Editing a nanobody against an ACT domain-containing protein

The target is an ACT domain-containing protein from Terriglobia, possibly a single domain of it: MPDQIQTVVYFSAEIPNKVGEGAKALDALRQAGVNLTGFWGYPVGRKARLDIVPADAKDFPKIAKKAGLILTGKATGFFLNGEDRPGVVADVLAKLAAAGISARAVQAVCAGAGRYGAFLQIDPADLRKAKKALGAS

The starting nanobody, numbered sequentially rather than by an antibody scheme, is: QVQLQESGGGLVQAGGSLRLSCVASGRSLSGYVMVWFRQAPGKERKFVAAIKKGDADYAESVKGRFTISRDNAKNTVHLQMNSLKPEDTAVYYCHSFKIGKFEAYWGKGTQVTVSS

Structure prediction before any mutation:
């Protein structure tokens, strides 16, 4: 079965870079009933940035606002799902490089049971070319 | 402890109206976000409407047809559902939470069935 590469909408939020703020944000989303496909958090200066892939991108901003999350961005990225094998992520990045595209961020994990998942953040100016180069749906 | 109880569900024909109520007991939820979710058979629970301090938001699928409101004196939130469609058929859940308190409450749900 070939890898599935999907175009996804993700959102960015900022929270204080303080002990407990990440846990509060995640708990607020969980308690608000938000279903997530992916979630990544990391420090950026005095703040922490959260990148969030919701299952329902259309209504996510409304309930995130009610949960107290300040959304600072909305963008398009690629979510990859497939059979875990040597060099699979390197092959994907090589396709982008051949198209002259450098990913802004790459996250990939082995999901167990022989599967991998990956998330690619691409400069908006390169999205059309990246979609074509990757064969994304 | 807080308990949420929904009422007002039932069978209605397309184009009709229903008014759901959710009564909270145990404490005042005036500072909480009050949310309606719905879940159709075999589907994930989906956001319908939320209200915080009079500020309401709606899912795109119900905007203009549904109105959420709250009566803090009666510790009650309502969902007025007009122009109902068969795709509105679902169990409707009342939900309440407050940021930073790690407290959330769910009602048991009330069935809404819209026949064509």
């Amino acid at each position: 079965m070939p890898d599935q590469i999907q175009t996804v909408v993700y959102f960015s939020a900022e929270i204080p870079n303080k002990v407990g703020e990440g846990a509060k944000a995640l708990d607020a989303l969980r308690q608000a009933g938000v279903n997530l496909t992916g979630f990544w958090g990391y420090p950026v200066g005095r703040k922490a940035r959260l990148d969030i892939v919701p299952a329902d991108a259309k209504d996510f901003p409304k309930i995130a606002k009610k949960a107290g999350l300040i959304l600072t961005g909305k963008a398009t990225g690629f979510f990859l799902n497939g059979e875990d094998r040597p060099g699979v992520v390197a092959d994907v990045l090589a396709k982008l490089a051949a198209a002259g595209i450098s990913a802004r961020a790459v996250q990939a994990v082995c999901a167990g049971a022989g599967r991998y998942g990956a998330f690619l953040q691409i400069d908006p100016a390169d999205l059309r070319k990246a979609k074509k180069a990757l064969g994304a749906s | 402890q807080v308990q949420l109880q929904e009422s007002g569900g039932g069978l209605v024909q397309a184009g009709g109206s229903l008014r759901l109520s959710c009564v909270a007991s145990g404490r005042s939820l005036s500072g909480y976000v009050m949310v309606w979710f719905r879940q159709a058979p075999g589907k994930e629970r989906k956001f319908v409407a939320a209200i915080k301090k009079g500020d309401a938001d709606y899912a795109e699928s119900v905007k203009g047809r549904f109105t959420i409101s709250r009566d803090n004196a009666k510790n009650t939130v309502h969902l007025q559902m007009n122009s109902l469609k068969p795709e509105d058929t679902a169990v409707y859940y009342c939900h309440s939470f407050k940021i930073g308190k790690f407290e959330a409450y769910w009602g048991k749900g009330t069935q809404v069935t819209v026949s064509s």

All structures and binding outcomes described here are computed predictions, and none comes from an experiment.

The first step is Tyr58→Asp in the binder's CDR2, and the modelled interface improves. Both residues make a backbone hydrogen bond with target Lys62, so the contacts do not explain the gain. The edited design becomes the incumbent, the best so far and the basis for further edits.

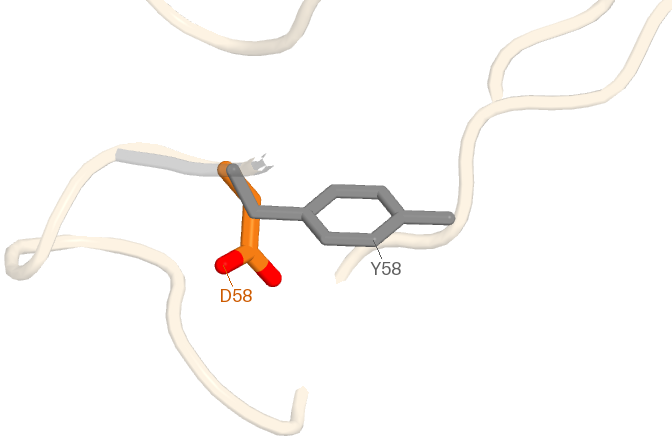
Tyr58→Asp, with no target residue near enough to draw; close-ups show the old side chain in gray, the new in orange and target residues in blue. Dashes in these pictures mark polar contacts in a single prediction; only those that persist from model to model count as bonds in the text.

Phe97→Leu, in CDR3, is strongly disfavored by the calculation. The phenylalanine ring lies against target Gln31, Ala32 and Ala67, whereas the leucine variant cannot be placed reliably on the target. Leucine is also hydrophobic, so the ring's size and flat shape probably matter on these helical residues. Phe97 stays.

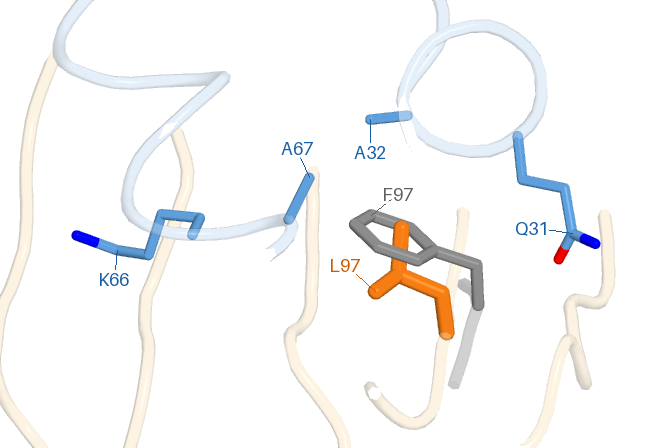
Phe97→Leu beside target Gln31, Ala32, Lys66 and Ala67.

With Phe102→Lys, also in CDR3, the binder is predicted to bind more tightly. The old ring rests against target Asp27, while lysine only grazes target Arg30 and Gln31, and binder Phe97 gains contact with target Lys66. A flexible, charged side chain may suit this polar patch better than an aromatic ring, although no salt bridge appears. Lys102 is carried forward.

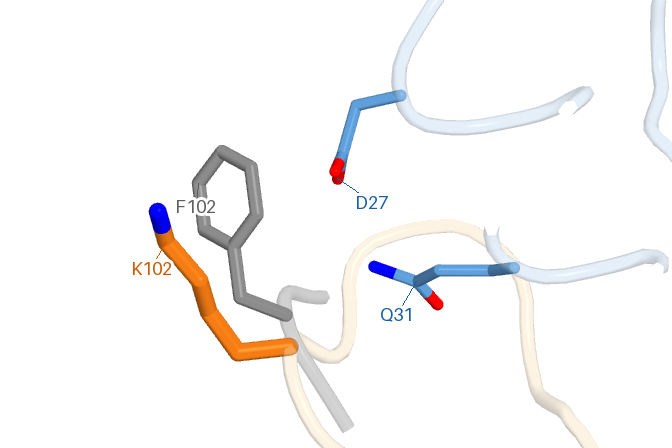
Phe102→Lys with target Asp27 and Gln31.

Lys52→Gln in CDR2 leaves the modelled interface essentially unchanged. Either side chain lies against target Lys66. Removing a positive charge beside a target lysine might seem helpful, but this contact appears insensitive to it. The incumbent keeps Lys52.

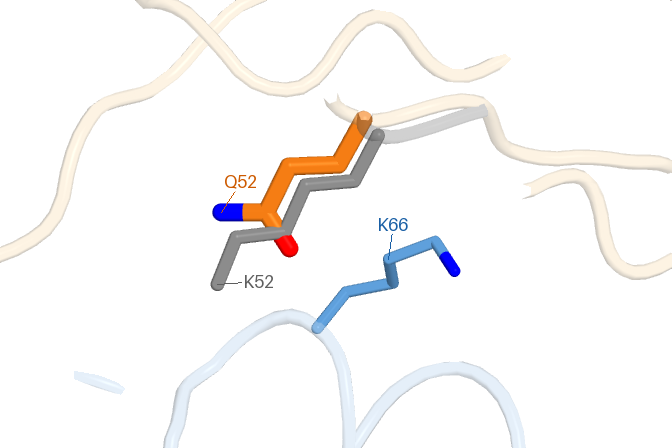
Lys52→Gln next to target Lys66.

The next step combines Ala59→Gly + Lys98→Asn + Ile99→Val, and the calculation favors it. In CDR3, Val99 keeps isoleucine's contact with target Ala67 and adds target Ala28, a plausible match of small hydrophobic groups. Before and after, binder position 98 only brushes target Gln31, as position 59 in CDR2 does target Asp59 and Lys62. Elsewhere, binder Glu60 gains contact with target Lys58, binder Phe97 loses target Lys66, and binder Lys101 loses a backbone hydrogen bond to target Gln31. All three edits enter the incumbent, though none can be credited alone.

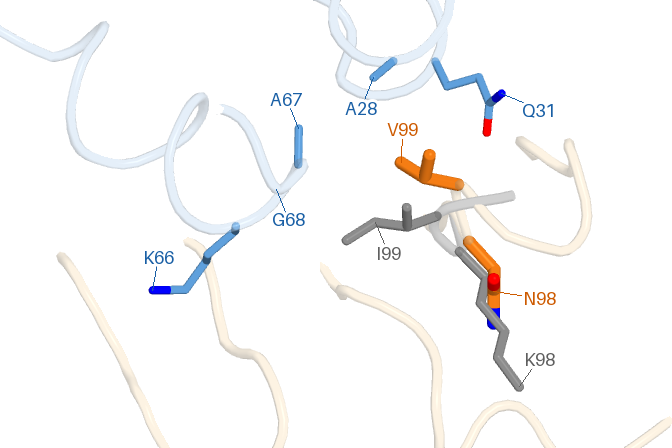
Ile99→Val and Lys98→Asn with target Ala28, Gln31, Lys66, Ala67 and Gly68.

After Gly59→Leu, the modelled interface deteriorates. Leucine makes fuller contact with target Asp59 and binder Phe97 regains target Lys66, but binder Glu60 loses its contact with target Lys58, along with its like-charge approach to Asp59. A bulky side chain here may disturb the neighboring fit, and hydrocarbon is a poor partner for a carboxylate. Gly59 remains.

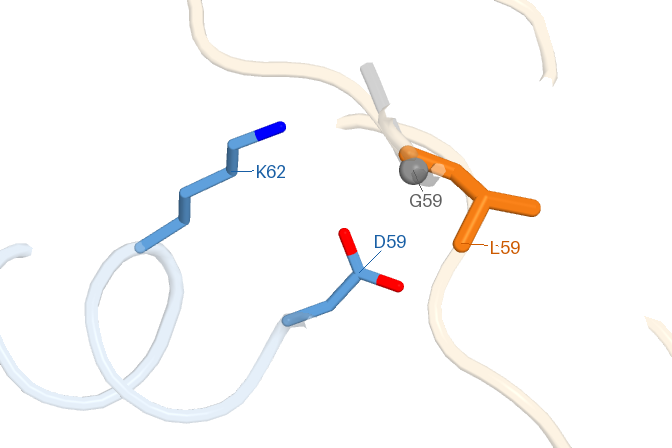
Gly59→Leu near target Asp59 and Lys62.

The CDR2 combination Ile51→Phe + Asp57→Phe + Gly59→Ile is predicted to bind far more weakly. No dependable arrangement of the complex emerges. In the incumbent, Asp57 lies against target Lys62 and forms salt bridges with target Lys65 and Lys66, while Ile51 and Gly59 hardly reach the target. Losing that acid is a plausible cause, but added bulk at 51 or 59 could also contribute. The edits are discarded.

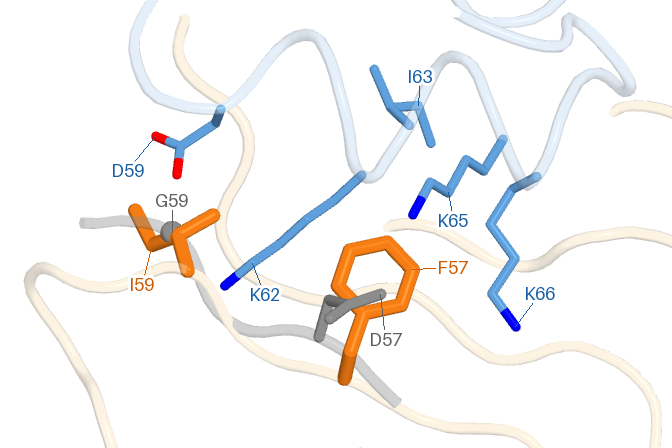
Asp57→Phe and Gly59→Ile with target Asp59, Lys62, Ile63, Lys65 and Lys66.

For Asp55→Gly + Phe97→Tyr + Val99→Asn, the modelled interface deteriorates sharply, and the binder again has no reliable placement. The incumbent's Asp55, in CDR2, pairs with target Lys65 and Lys66, salt bridges that glycine cannot make. The other edits bring polar groups to positions that cover target Ala28, Ala32 and Ala67. Any of these changes could be costly, and none is kept.

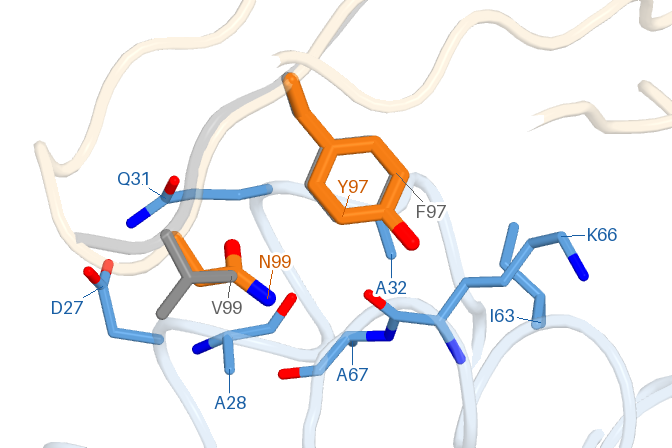
Phe97→Tyr and Val99→Asn, laid onto the earlier design's pose, with target residues including Ala28, Gln31, Ala32 and Ala67.

Asp58→Tyr + Gly100→Ser + Lys102→Arg is neither favored nor disfavored. Binder position 58 keeps its backbone hydrogen bond with target Lys62, and position 100 in CDR3 has no consistent contact either way. Arg102 skims target Gln31, as lysine does, and also Asp27. Binder Phe97 gains target Ile63 and Lys66, while binder Glu60 loses target Lys58. Restoring tyrosine carries no net cost here, so aspartate's earlier advantage may depend on context or be offset by the other edits. The incumbent stands.

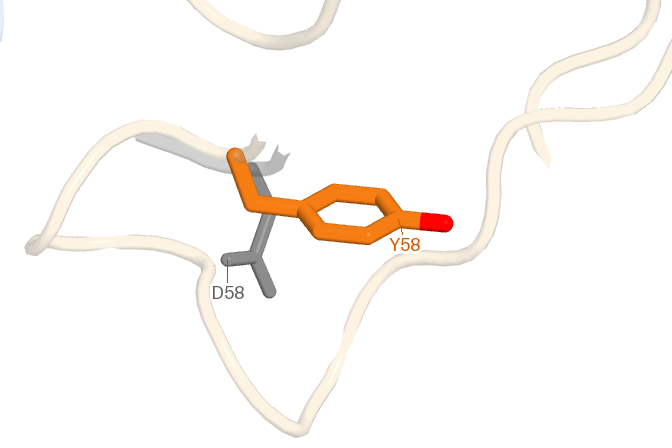
Asp58→Tyr, with no target residue close enough to be shown.

Phe97→Leu, now made on the current incumbent, is predicted to bind more weakly. This time the complex can be modelled: leucine still meets target Gln31 and Ala32 but no longer reaches Ala67. This suggests that the ring bridges two helical stretches of the target that leucine cannot span. Phe97 is retained.

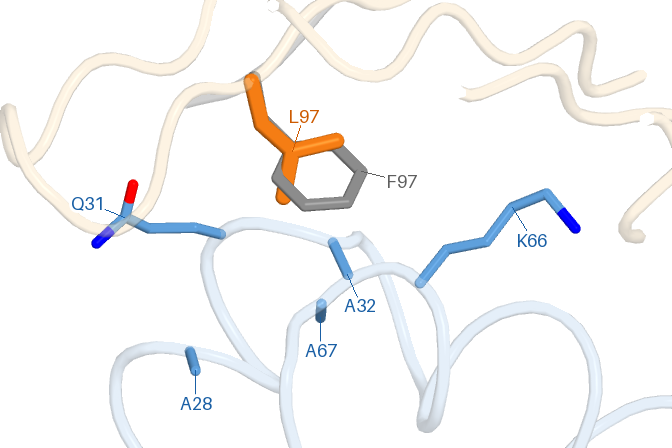
Phe97→Leu among target Ala28, Gln31, Ala32, Lys66 and Ala67.

The next edit, Gly59→Asn, is disfavored by the calculation. Where glycine makes only glancing contact, asparagine sits against target Asp59 and hydrogen-bonds to it, and binder Phe97 adds target Ile63 and Lys66. These gains do not explain the result, although the comparison with leucine suggests that larger side chains fit poorly here. The edit is dropped.

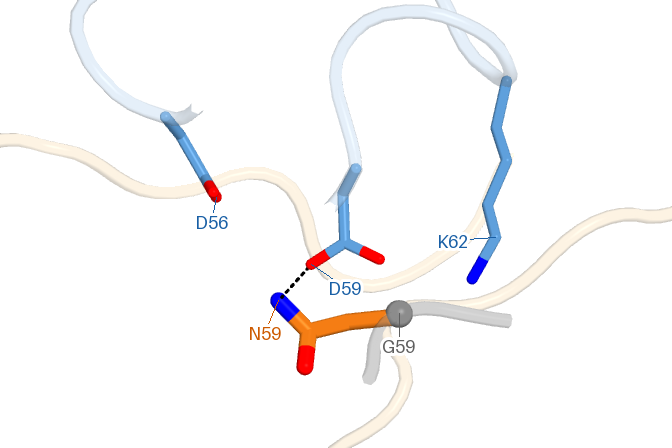
Gly59→Asn with target Asp56, Asp59 and Lys62.

Gly59→Ala restores the starting residue, and predicted binding is about the same. Alanine, like glycine, only brushes target Asp59 and Lys62, and binder Phe97 regains target Lys66. A methyl group is thus tolerated, which suggests that the earlier three-edit gain owes more to its CDR3 changes. The incumbent keeps glycine.

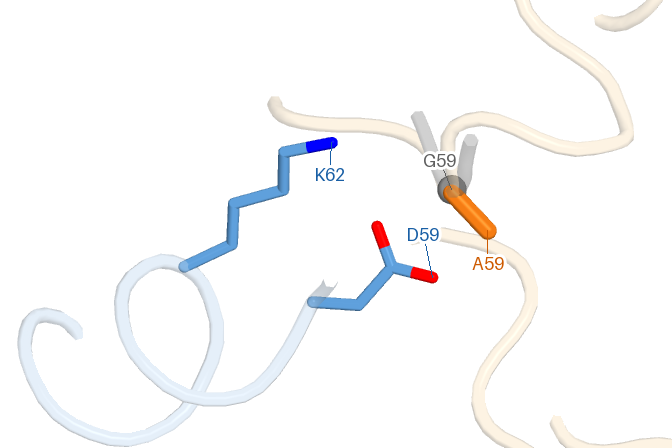
Gly59→Ala beside target Asp59 and Lys62.

With Ala104→Ser in CDR3, the modelled interface holds level. Serine preserves the contact with target Gln31 and adds a hydrogen bond to its backbone, while binder Glu60 loses target Lys58. The new bond may merely repay the cost of taking a hydroxyl out of water. Ala104 stays.

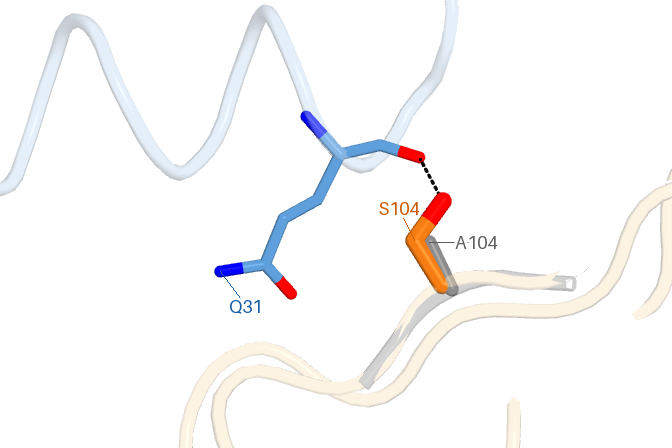
Ala104→Ser next to target Gln31.

Gly59→Glu is predicted to bind much more weakly. Glutamate brings a negative charge close to target Asp59. Although binder Phe97 gains target Lys66, binder Glu60 is no longer near target Asp59, and it loses both its backbone hydrogen bond there and its salt bridge with target Lys62. Repulsion added to bulk probably dislodges this part of the interface. The incumbent is unchanged.

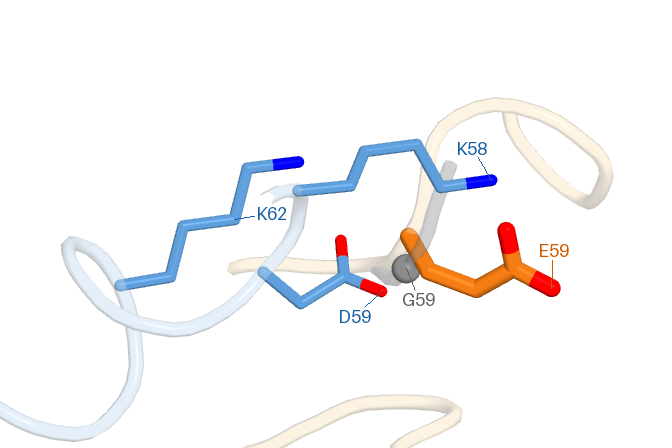
Gly59→Glu with target Lys58, Asp59 and Lys62.

Lys102→Arg on its own makes no appreciable difference to predicted binding. Lysine scarcely reaches target Gln31, whereas arginine forms a salt bridge with target Asp27 but also approaches the positive charge of target Arg30. Attraction and repulsion may roughly cancel, and Lys102 remains.

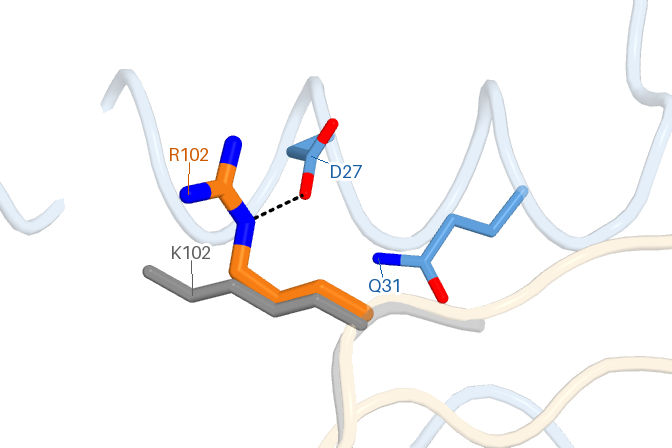
Lys102→Arg near target Asp27 and Gln31.

The best design overall carries Tyr58→Asp + Ala59→Gly + Lys98→Asn + Ile99→Val + Phe102→Lys. The calculation strongly favors it over the start, though its interface is predicted with only moderate confidence. Its sequence is: QVQLQESGGGLVQAGGSLRLSCVASGRSLSGYVMVWFRQAPGKERKFVAAIKKGDADDGESVKGRFTISRDNAKNTVHLQMNSLKPEDTAVYYCHSFNVGKKEAYWGKGTQVTVSS

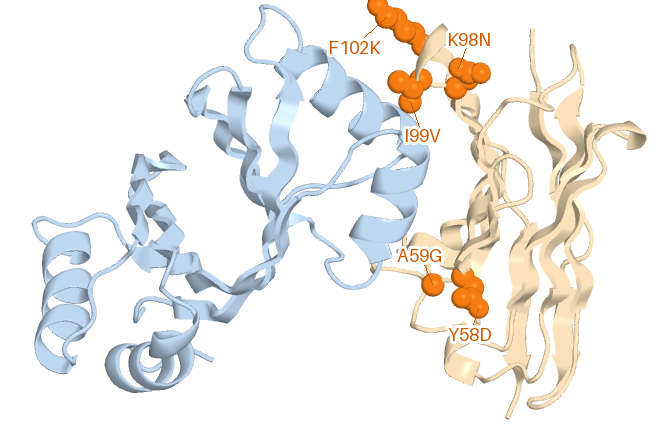
The whole final complex, with the target in pale blue, the binder in pale orange and side chains that differ from the start as orange spheres.

Against this target, the predictions favor a binder that offers acids to the helical lysines and hydrophobic groups to the alanines. Binder Asp55 and Asp57 pair with target Lys65 and Lys66, and Glu60 pairs with target Lys62, although none of these acids is edited alone. Binder Phe97 and Val99 cover target Ala28, Ala32 and Ala67, with the clearest evidence supporting phenylalanine at 97. The unedited framework residues Phe37 and Phe47 both meet target Ile63, and binder His95 hydrogen-bonds to the backbone of target Gln31.

Around these contacts, the predictions favor glycine or alanine at binder position 59, lysine or arginine over phenylalanine at 102 and, less certainly, aspartate at 58. They disfavor leucine at 97, larger and especially acidic side chains at 59, and the combinations that remove Asp55 or Asp57. An added hydrogen bond or salt bridge is not by itself enough to improve the modelled interface.